Q: An exposed phenylalanine sits beside a methionine on the helical face of this target, a PE domain-containing protein from Streptomycetaceae. How does the 90-residue minibinder meet it?

Target: MPSSTADDDHRDDHNRIPEETDPMTDKTPARLADDAYEALRALNHATLAPTRGDEDWEFPGDAYSVVGNLSQAAMVLPQALEQTEALVKHLEASGNLRSDRNTLDTDLAATYDGLAEAKAAAQTLFEALNRAHSGLSPIAYKD

Starting binder: ESELQLYVRILIANLKEFKLDDPDPDLDKKRNKAIELLEKAKTAEEVYNILKELKAAFESKKATEERDILDIKKIIRFIQIILNYIESQQ

Co-folded model of the target and the binder:
Amino acid sequence: MPSSTADDDHRDDHNRIPEETDPMTDKTPARLADDAYEALRALNHATLAPTRGDEDWEFPGDAYSVVGNLSQAAMVLPQALEQTEALVKHLEASGNLRSDRNTLDTDLAATYDGLAEAKAAAQTLFEALNRAHSGLSPIAYKD
Amino acid sequence: ESELQLYVRILIANLKEFKLDDPDPDLDKKRNKAIELLEKAKTAEEVYNILKELKAAFESKKATEERDILDIKKIIRFIQIILNYIESQQ
């Protein structure tokens, strides 16, 4: 698989966030978030029923690596959520938003409350996964 | 506790428990010095400068043991995430 293009999407139509139209630009934030979902889904499949004969899977080393990587994925979530909130606040300040239900203030408050709660949860998740990773460090198979 | 303080506290804990299967006394000295400096750092700028130097030290280590490669990679990534966080606050 060629790795030189992380993205070859030429369907730059009316997106809600203006961006440069350089076709060599990699993925949009929305696509990056979708890739994160797909990676986790692939992880679920890869770990659903690991076989003892799989030469590429080795406990506890593979578990150690998976938990370590997941902890660092969780570590970066608070910043992504904070920056997403900042974008929404920027759009709010533009004065050009409306809600189809005429409940814009309530809709924005729910958005900010949810993002703040998600950020706090991500920090807790990071701390828990880091603790699990540290716990795995000295574990080995018995003789 | 601020977000930066949280990240630095957890990084320090990870640095204190860091161990290579193939020991490297020079990296250990740089790691211990960084811990000392991080514990005294008062500003994001101080943290940033300490972590830039520490990251370079870990990047220069050529590990061959699989566990060592993973552990070095984790530390490098952890540092980079903190550096990115500090930059995002400017």
């Amino acid at each position: 698989m060629p790795s030189s293009t992380a993205d070859d999407d030429h369907r730059d139509d009316h997106n809600r966030i203006p961006e440069e139209t350089d076709p060599m630009t990699d993925k949009t934030p929305a696509r990056l978030a979708d890739d994160a979902y797909e990676a986790l889904r692939a992880l679920n499949h890869a770990t659903l029923a690991p076989t003892r004969g799989d030469e590429d899977w080795e406990f506890p080393g593979d578990a150690y690596s998976v938990v370590g990587n997941l902890s660092q994925a969780a570590m970066v979530l608070p910043q992504a959520l904070e920056q997403t909130e900042a974008l929404v606040k920027h759009l709010e300040a533009s004065g050009n938003l409306r809600s189809d239900r005429n409940t814009l203030d309530t809709d924005l408050a729910a958005t900010y409350d949810g993002l703040a709660e998600a950020k706090a949860a991500a920090q807790t998740l990071f701390e828990a996964l880091n603790r699990a990773h540290s716990g795995l460090s000295p574990i080995a198979y018995k003789d | 506790e601020s977000e930066l303080q949280l990240y630095v506290r957890i990084l320090i804990a990870n640095l204190k428990e860091f161990k290579l299967d193939d020991p490297d006394p020079d990296l250990d000295k740089k790691r211990n010095k960084a811990i000392e400096l991080l514990e005294k750092a008062k500003t994001a700028e101080e943290v940033y400068n300490i972590l830039k130097e520490l990251k370079a030290a870990f990047e220069s280590k050529k590990a061959t043991e699989e566990r060592d490669i993973l552990d070095i990679k984790k530390i490098i990534r952890f540092i980079q995430i903190i550096l990115n966080y500090i930059e995002s606050q400017q």

A: With its first and fourth helices. Binder Tyr7 and Phe78 both rest against that pair, target Phe126 and Met75, with polar contacts nearby. All structures and outcomes here are computed and would need experiments to confirm them.

Q: Would you expect changing binder lysine 74 to phenylalanine to loosen its hold?

A: No, the predicted hold tightens greatly, making this variant the incumbent, the design to build on and beat. In helix 4, the lysine hydrogen-bonds to target Asn130 and His133. The ring gives up those bonds but lies against target Gly68, Gln72 and His133, probably filling space that the tiny glycine leaves open.

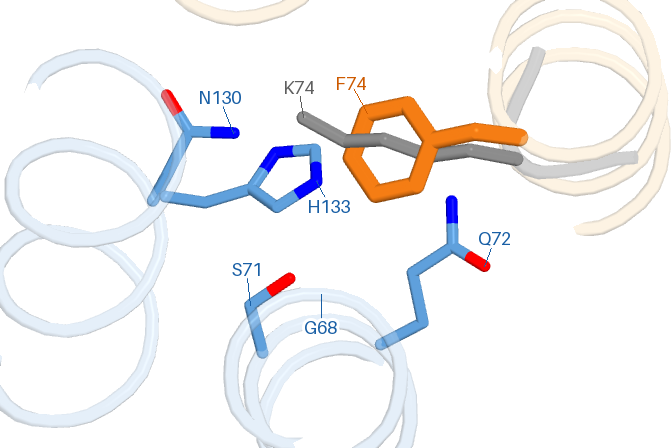
Binder lysine 74 (gray) to phenylalanine (orange), with target Gly68, Gln72 and His133 in blue. The close-ups each come from a single predicted structure, whose polar contacts are dashed; only those that persist from model to model count as bonds in the text.

Q: Does binding survive asparagine 14 to valine and isoleucine 81 to serine intact?

A: No, it is predicted to weaken sharply. Valine cannot keep the hydrogen bond to target Asn130. Isoleucine covers target Gln72, Met75 and Val76, while serine reaches only Met75. Either loss could be responsible.

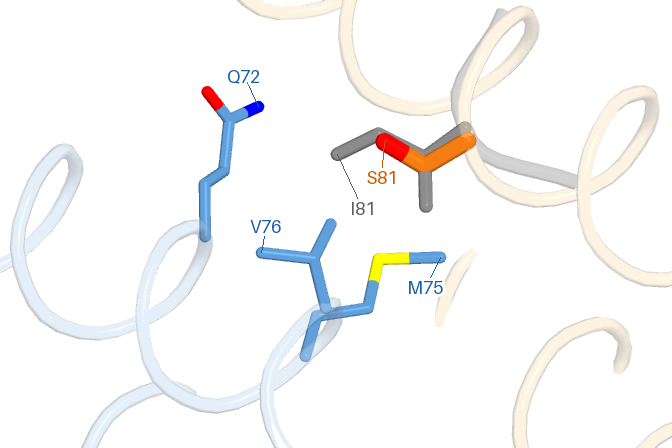
Isoleucine 81 to serine, with target Gln72, Met75 and Val76.

Q: Which better describes glutamate 3 to leucine with phenylalanine 74 to tyrosine: stronger than the incumbent, or weaker?

A: Stronger, by prediction, and both changes carry forward. In helix 1, leucine trades a salt bridge with target Lys119 for packing against target Pro78 and Gln123, and removes a negative charge near target Glu82. Tyrosine keeps the old ring's contacts. Neither change can be credited alone.

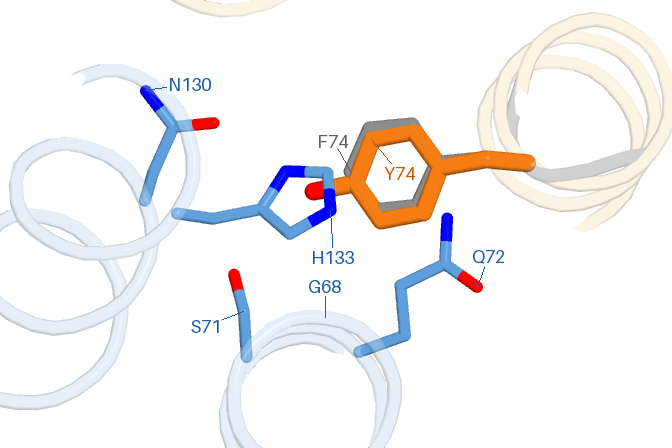
Phenylalanine 74 to tyrosine, with target Gly68, Gln72 and His133.

Q: How would leucine 6 to glutamate and isoleucine 10 to leucine change the interaction?

A: They are predicted to weaken it. Glutamate hydrogen-bonds to target Gln123 but may be repelled by target Glu127. Binder Leu10 keeps target Phe126 while shifting from target Asn130 to Glu127.

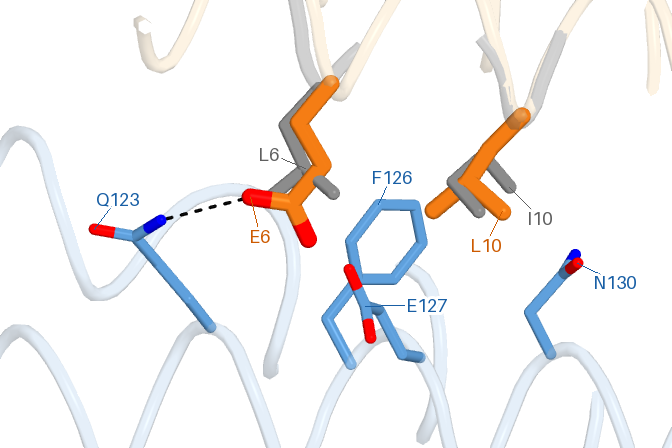
Leucine 6 to glutamate and isoleucine 10 to leucine, with target Gln123, Phe126 and Glu127.

Q: Is arginine 67 to alanine with phenylalanine 78 to leucine worth pursuing?

A: No, modelled binding is much worse. Alanine loses the arginine's contact with target Tyr64 and its hydrogen bonds to target Ser137. Leucine still touches target Met75 and Phe126, though perhaps less snugly than a ring.

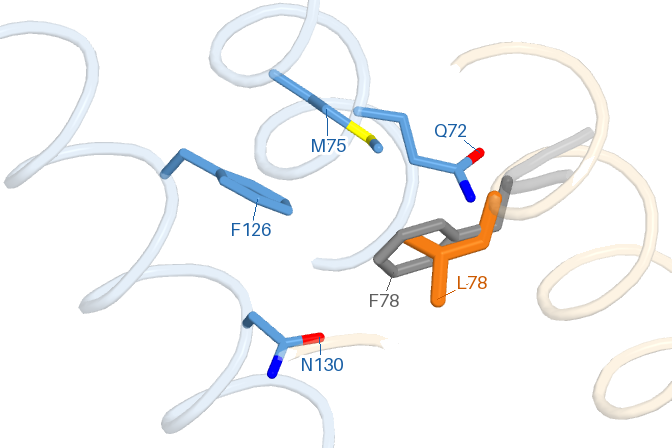
Phenylalanine 78 to leucine, with target Met75 and Phe126.

Q: Does binding get worse or better with tyrosine 74 to asparagine and tyrosine 85 to threonine?

A: Much worse, the predictions say. Asparagine retains the backbone hydrogen bond to target Gln72 but none of the ring's packing. Threonine hardly reaches target Gln79, where binder Tyr85 rests. Both side chains may be too short.

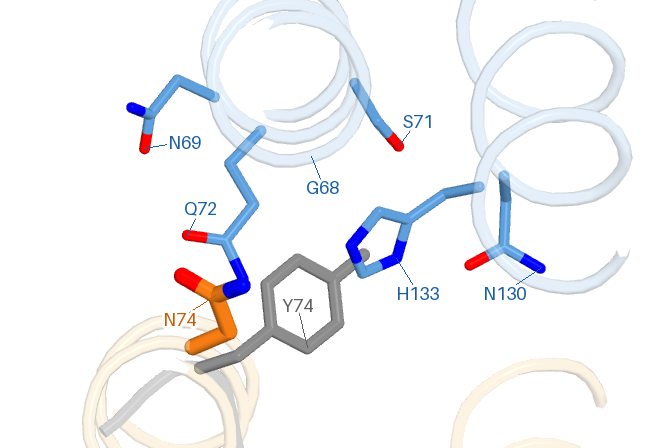
Tyrosine 74 to asparagine, with target Gly68, Gln72 and His133.

Q: Would you expect tyrosine 74 to glutamate and serine 88 to histidine to loosen the hold?

A: Yes, the computed hold loosens. Glutamate hydrogen-bonds to target His133, but the ring's packing is gone, and histidine loses the serine's hydrogen bond to target Gln79. The new bond apparently cannot cover these losses.

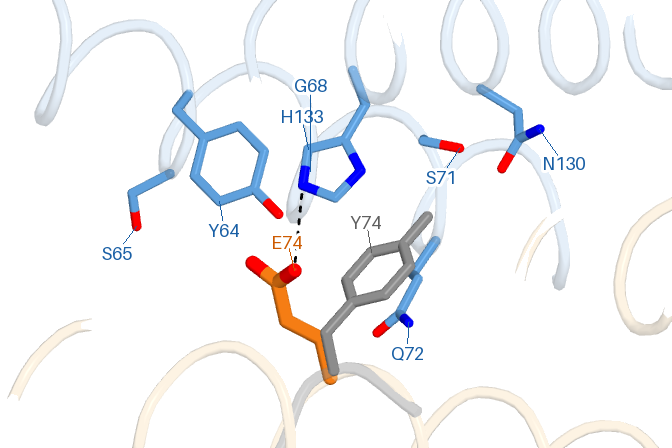
Tyrosine 74 to glutamate, with target Gly68, Gln72 and His133.

Q: Does binding survive phenylalanine 78 to valine intact?

A: No, it is expected to weaken. Valine touches target Met75 but no longer target Phe126. As the only change, it suggests that spanning both hydrophobic residues matters.

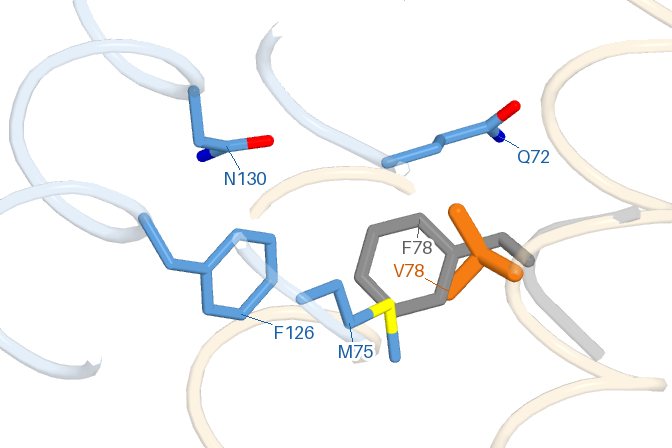
Phenylalanine 78 to valine, with target Met75 and Phe126.

Q: Is the variant with arginine 77 to leucine and tyrosine 85 to phenylalanine a stronger binder or a weaker one?

A: A far weaker one, as modelled. Leucine stays against target Gln72 but cannot make arginine's hydrogen bonds to it and to target Asn69. Phenylalanine keeps the contact with target Gln79, while binder Glu17 loses its bond to target Ser134. The missing polar contacts are a plausible cause, though neither change is isolated.

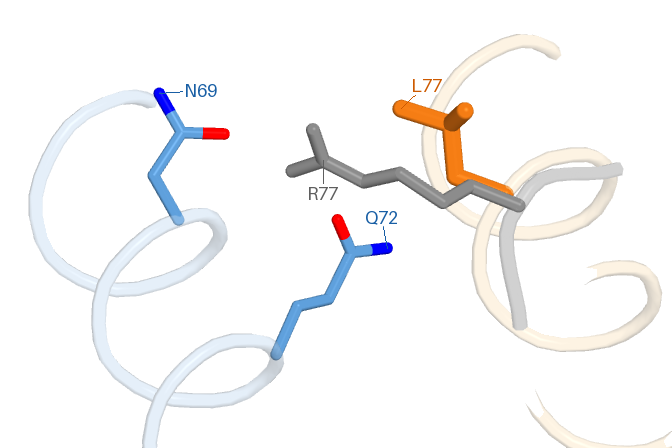
Arginine 77 to leucine, with target Asn69 and Gln72.

Q: How would asparagine 14 to threonine and phenylalanine 78 to isoleucine affect the interaction?

A: They would greatly weaken it, by prediction. Threonine preserves a hydrogen bond to target Asn130. Isoleucine, like valine, keeps target Met75 and misses Phe126, which may explain part of the drop.

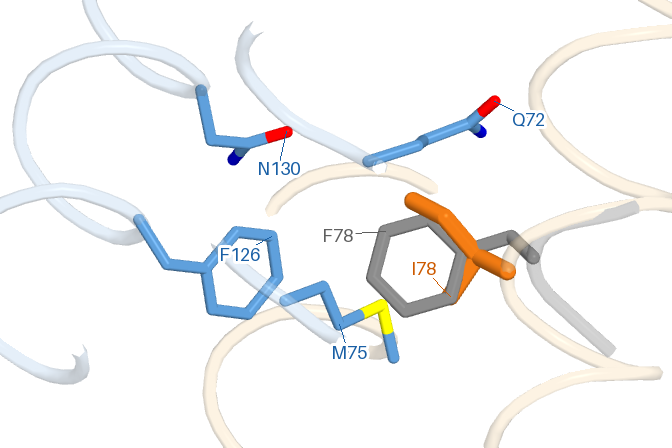
Phenylalanine 78 to isoleucine, with target Met75 and Phe126.

Q: Is leucine 70 to lysine worth pursuing?

A: Not for binding, which is predicted to stay about the same, so the incumbent stands. Leucine leans on target Tyr64, whereas lysine only grazes target Ser65. That packing seems dispensable.

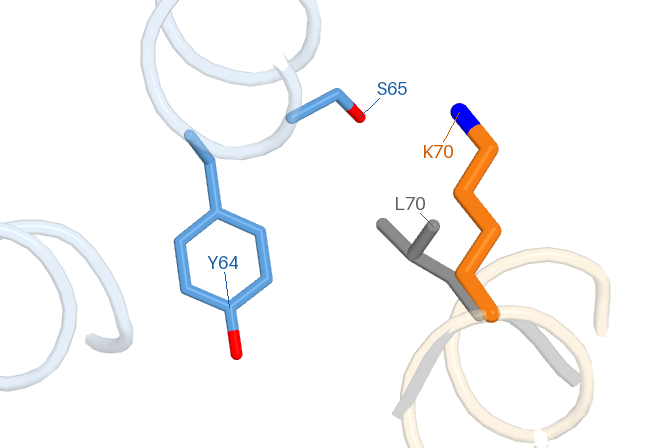
Leucine 70 to lysine, with target Tyr64 and Ser65.

Q: Can you tell me whether binding gets worse or better with leucine 3 to glutamine and arginine 9 to methionine?

A: Far worse is the prediction. Glutamine hydrogen-bonds to target Gln123 but gives up leucine's packing there and on target Pro78. Methionine, being uncharged, loses the salt bridge to target Glu127.

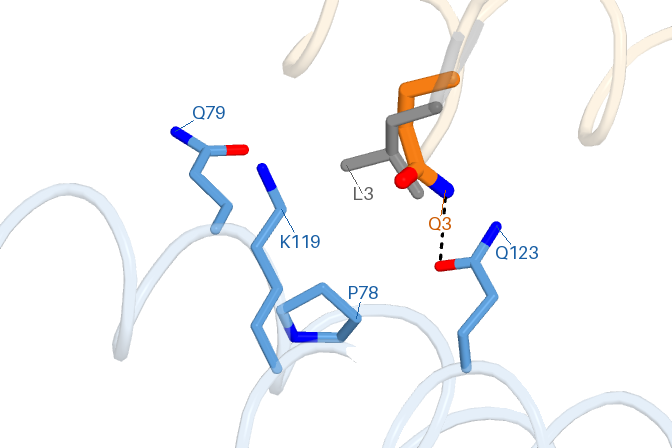
Leucine 3 to glutamine, with target Pro78 and Gln123.

Q: Would you expect tyrosine 74 to lysine to loosen the hold?

A: Yes, the modelled hold loosens. Lysine hydrogen-bonds to target Asn130 and touches target His133, but lacks the packing on target Gly68 and Gln72. A broad ring appears to fit better than a flexible, charged chain.

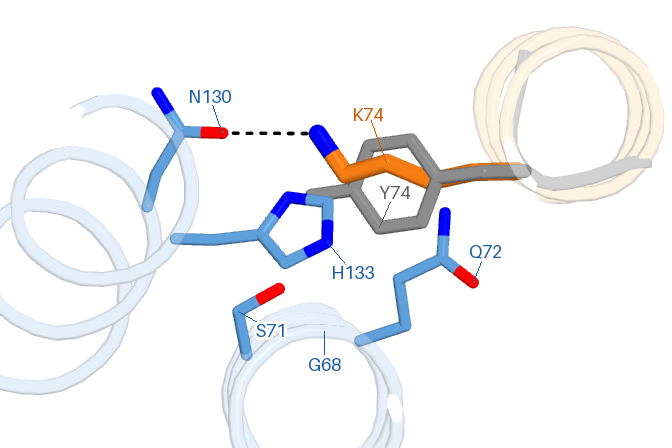
Tyrosine 74 to lysine, with target Gly68, Gln72, Asn130 and His133.

Q: Does binding survive arginine 67 to glutamine intact?

A: Yes, predicted binding is essentially unchanged, and the incumbent stays. Glutamine loses the bond to target Ser137's side chain but keeps the one to its backbone, along with packing on target Tyr64. A positive charge seems unnecessary here.

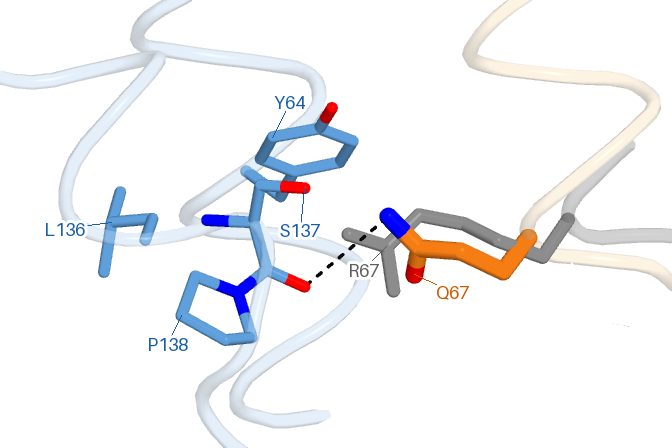
Arginine 67 to glutamine, with target Tyr64 and Ser137.

Q: Which better describes leucine 54 to alanine: stronger or weaker?

A: Neither; computed binding is equivalent, and the change is not kept. The position lies in helix 3, where neither side chain makes lasting contact with the target.

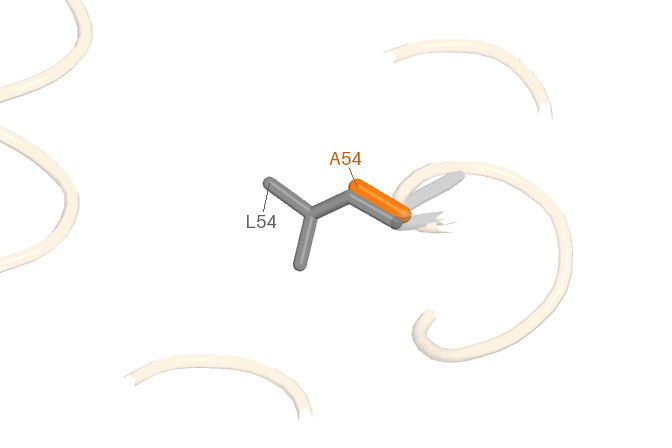
Leucine 54 to alanine, with no target residue near enough to draw.

Q: How would asparagine 14 to glutamine and isoleucine 81 to methionine change the interaction?

A: They are expected to weaken it greatly. Glutamine keeps a hydrogen bond to target Asn130 and adds one to target Ser134, while methionine touches the same residues as isoleucine. The contacts don't explain this result.

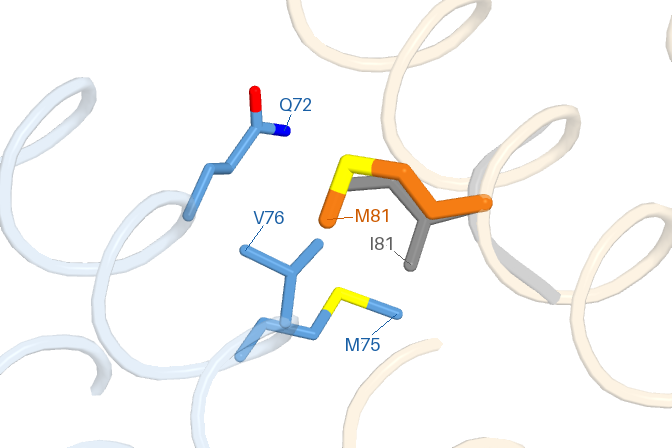
Isoleucine 81 to methionine, with target Gln72, Met75 and Val76.

Q: Is leucine 3 to phenylalanine with phenylalanine 78 to serine worth pursuing?

A: No, predicted binding is worse. Binder Phe3 meets target Pro78 and Gln123, as leucine does. Serine hydrogen-bonds to target Gln72 but abandons target Met75 and Phe126, probably a poor trade.

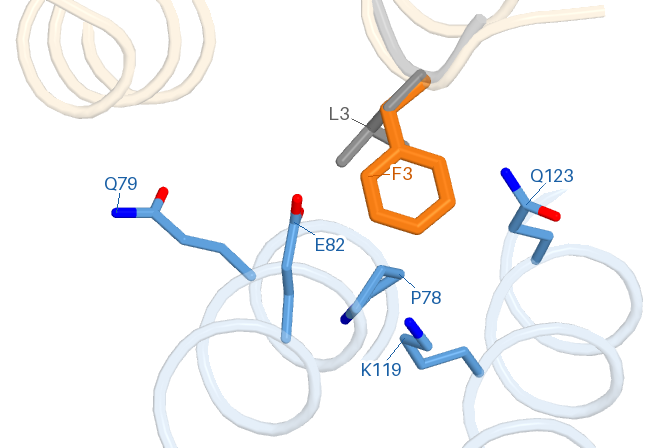
Leucine 3 to phenylalanine, with target Pro78 and Gln123.

Q: Does binding get worse or better with leucine 6 to lysine and tyrosine 85 to threonine?

A: Worse, as computed. Lysine forms a salt bridge with target Glu127, which leucine merely touches, but binder Arg9 loses its own, so there may be little net gain. Threonine again sheds most of the contact with target Gln79.

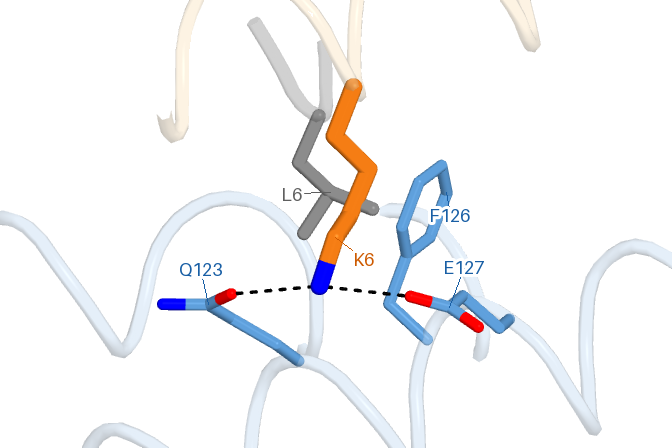
Leucine 6 to lysine, with target Gln123 and Glu127.

Q: Would you expect isoleucine 10 to valine and aspartate 71 to arginine to loosen the hold?

A: No, the predicted hold tightens, and this variant becomes the incumbent. Valine keeps the contacts with target Phe126 and Asn130. Aspartate hydrogen-bonds to target Tyr64, whereas the longer arginine lies against that ring and bonds to target Ser137's backbone and side chain. Binder Arg67 shifts to the backbone of target Pro138. The added reach may help, but the two changes are not separated.

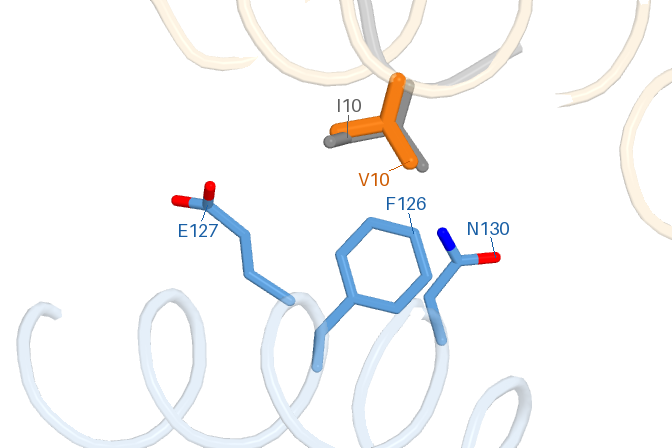
Isoleucine 10 to valine, with target Phe126 and Asn130.

Q: Which design is best overall?

A: The one carrying Leu3, Val10, Arg71 and Tyr74, predicted to bind far better than the start through a confidently modelled interface.

Its sequence: ESLLQLYVRVLIANLKEFKLDDPDPDLDKKRNKAIELLEKAKTAEEVYNILKELKAAFESKKATEERDILRIKYIIRFIQIILNYIESQQ

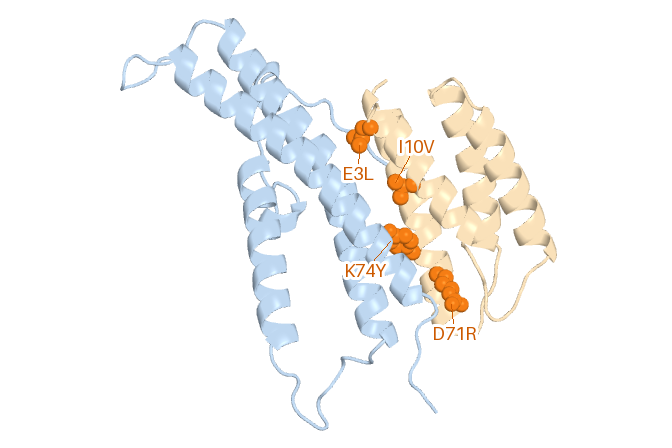
The final complex, with the target pale blue, the binder pale orange and side chains that differ from the start as orange spheres.

Q: What does this target want from a binder?

A: Most clearly, the predictions favor aromatic rings at binder positions 74 and 78, the first against target Gly68, Gln72 and His133, the second across target Met75 and Phe126.

Paired changes give less certain support for the rest. They favor binder Leu3, Leu6, Val10, Ile81 and Tyr85 for packing. Among polar contacts, they favor binder Arg9 with target Glu127, binder Asn14 with target Asn130, binder Arg71 with target Ser137, and binder Arg77 with target Asn69 and Gln72. The binder appears to tolerate Ala54, Gln67 or Lys70.

The predictions argue against replacing either central ring with a smaller or charged side chain, placing negative charge beside target Glu82 or Glu127, and giving up broad packing to gain a hydrogen bond.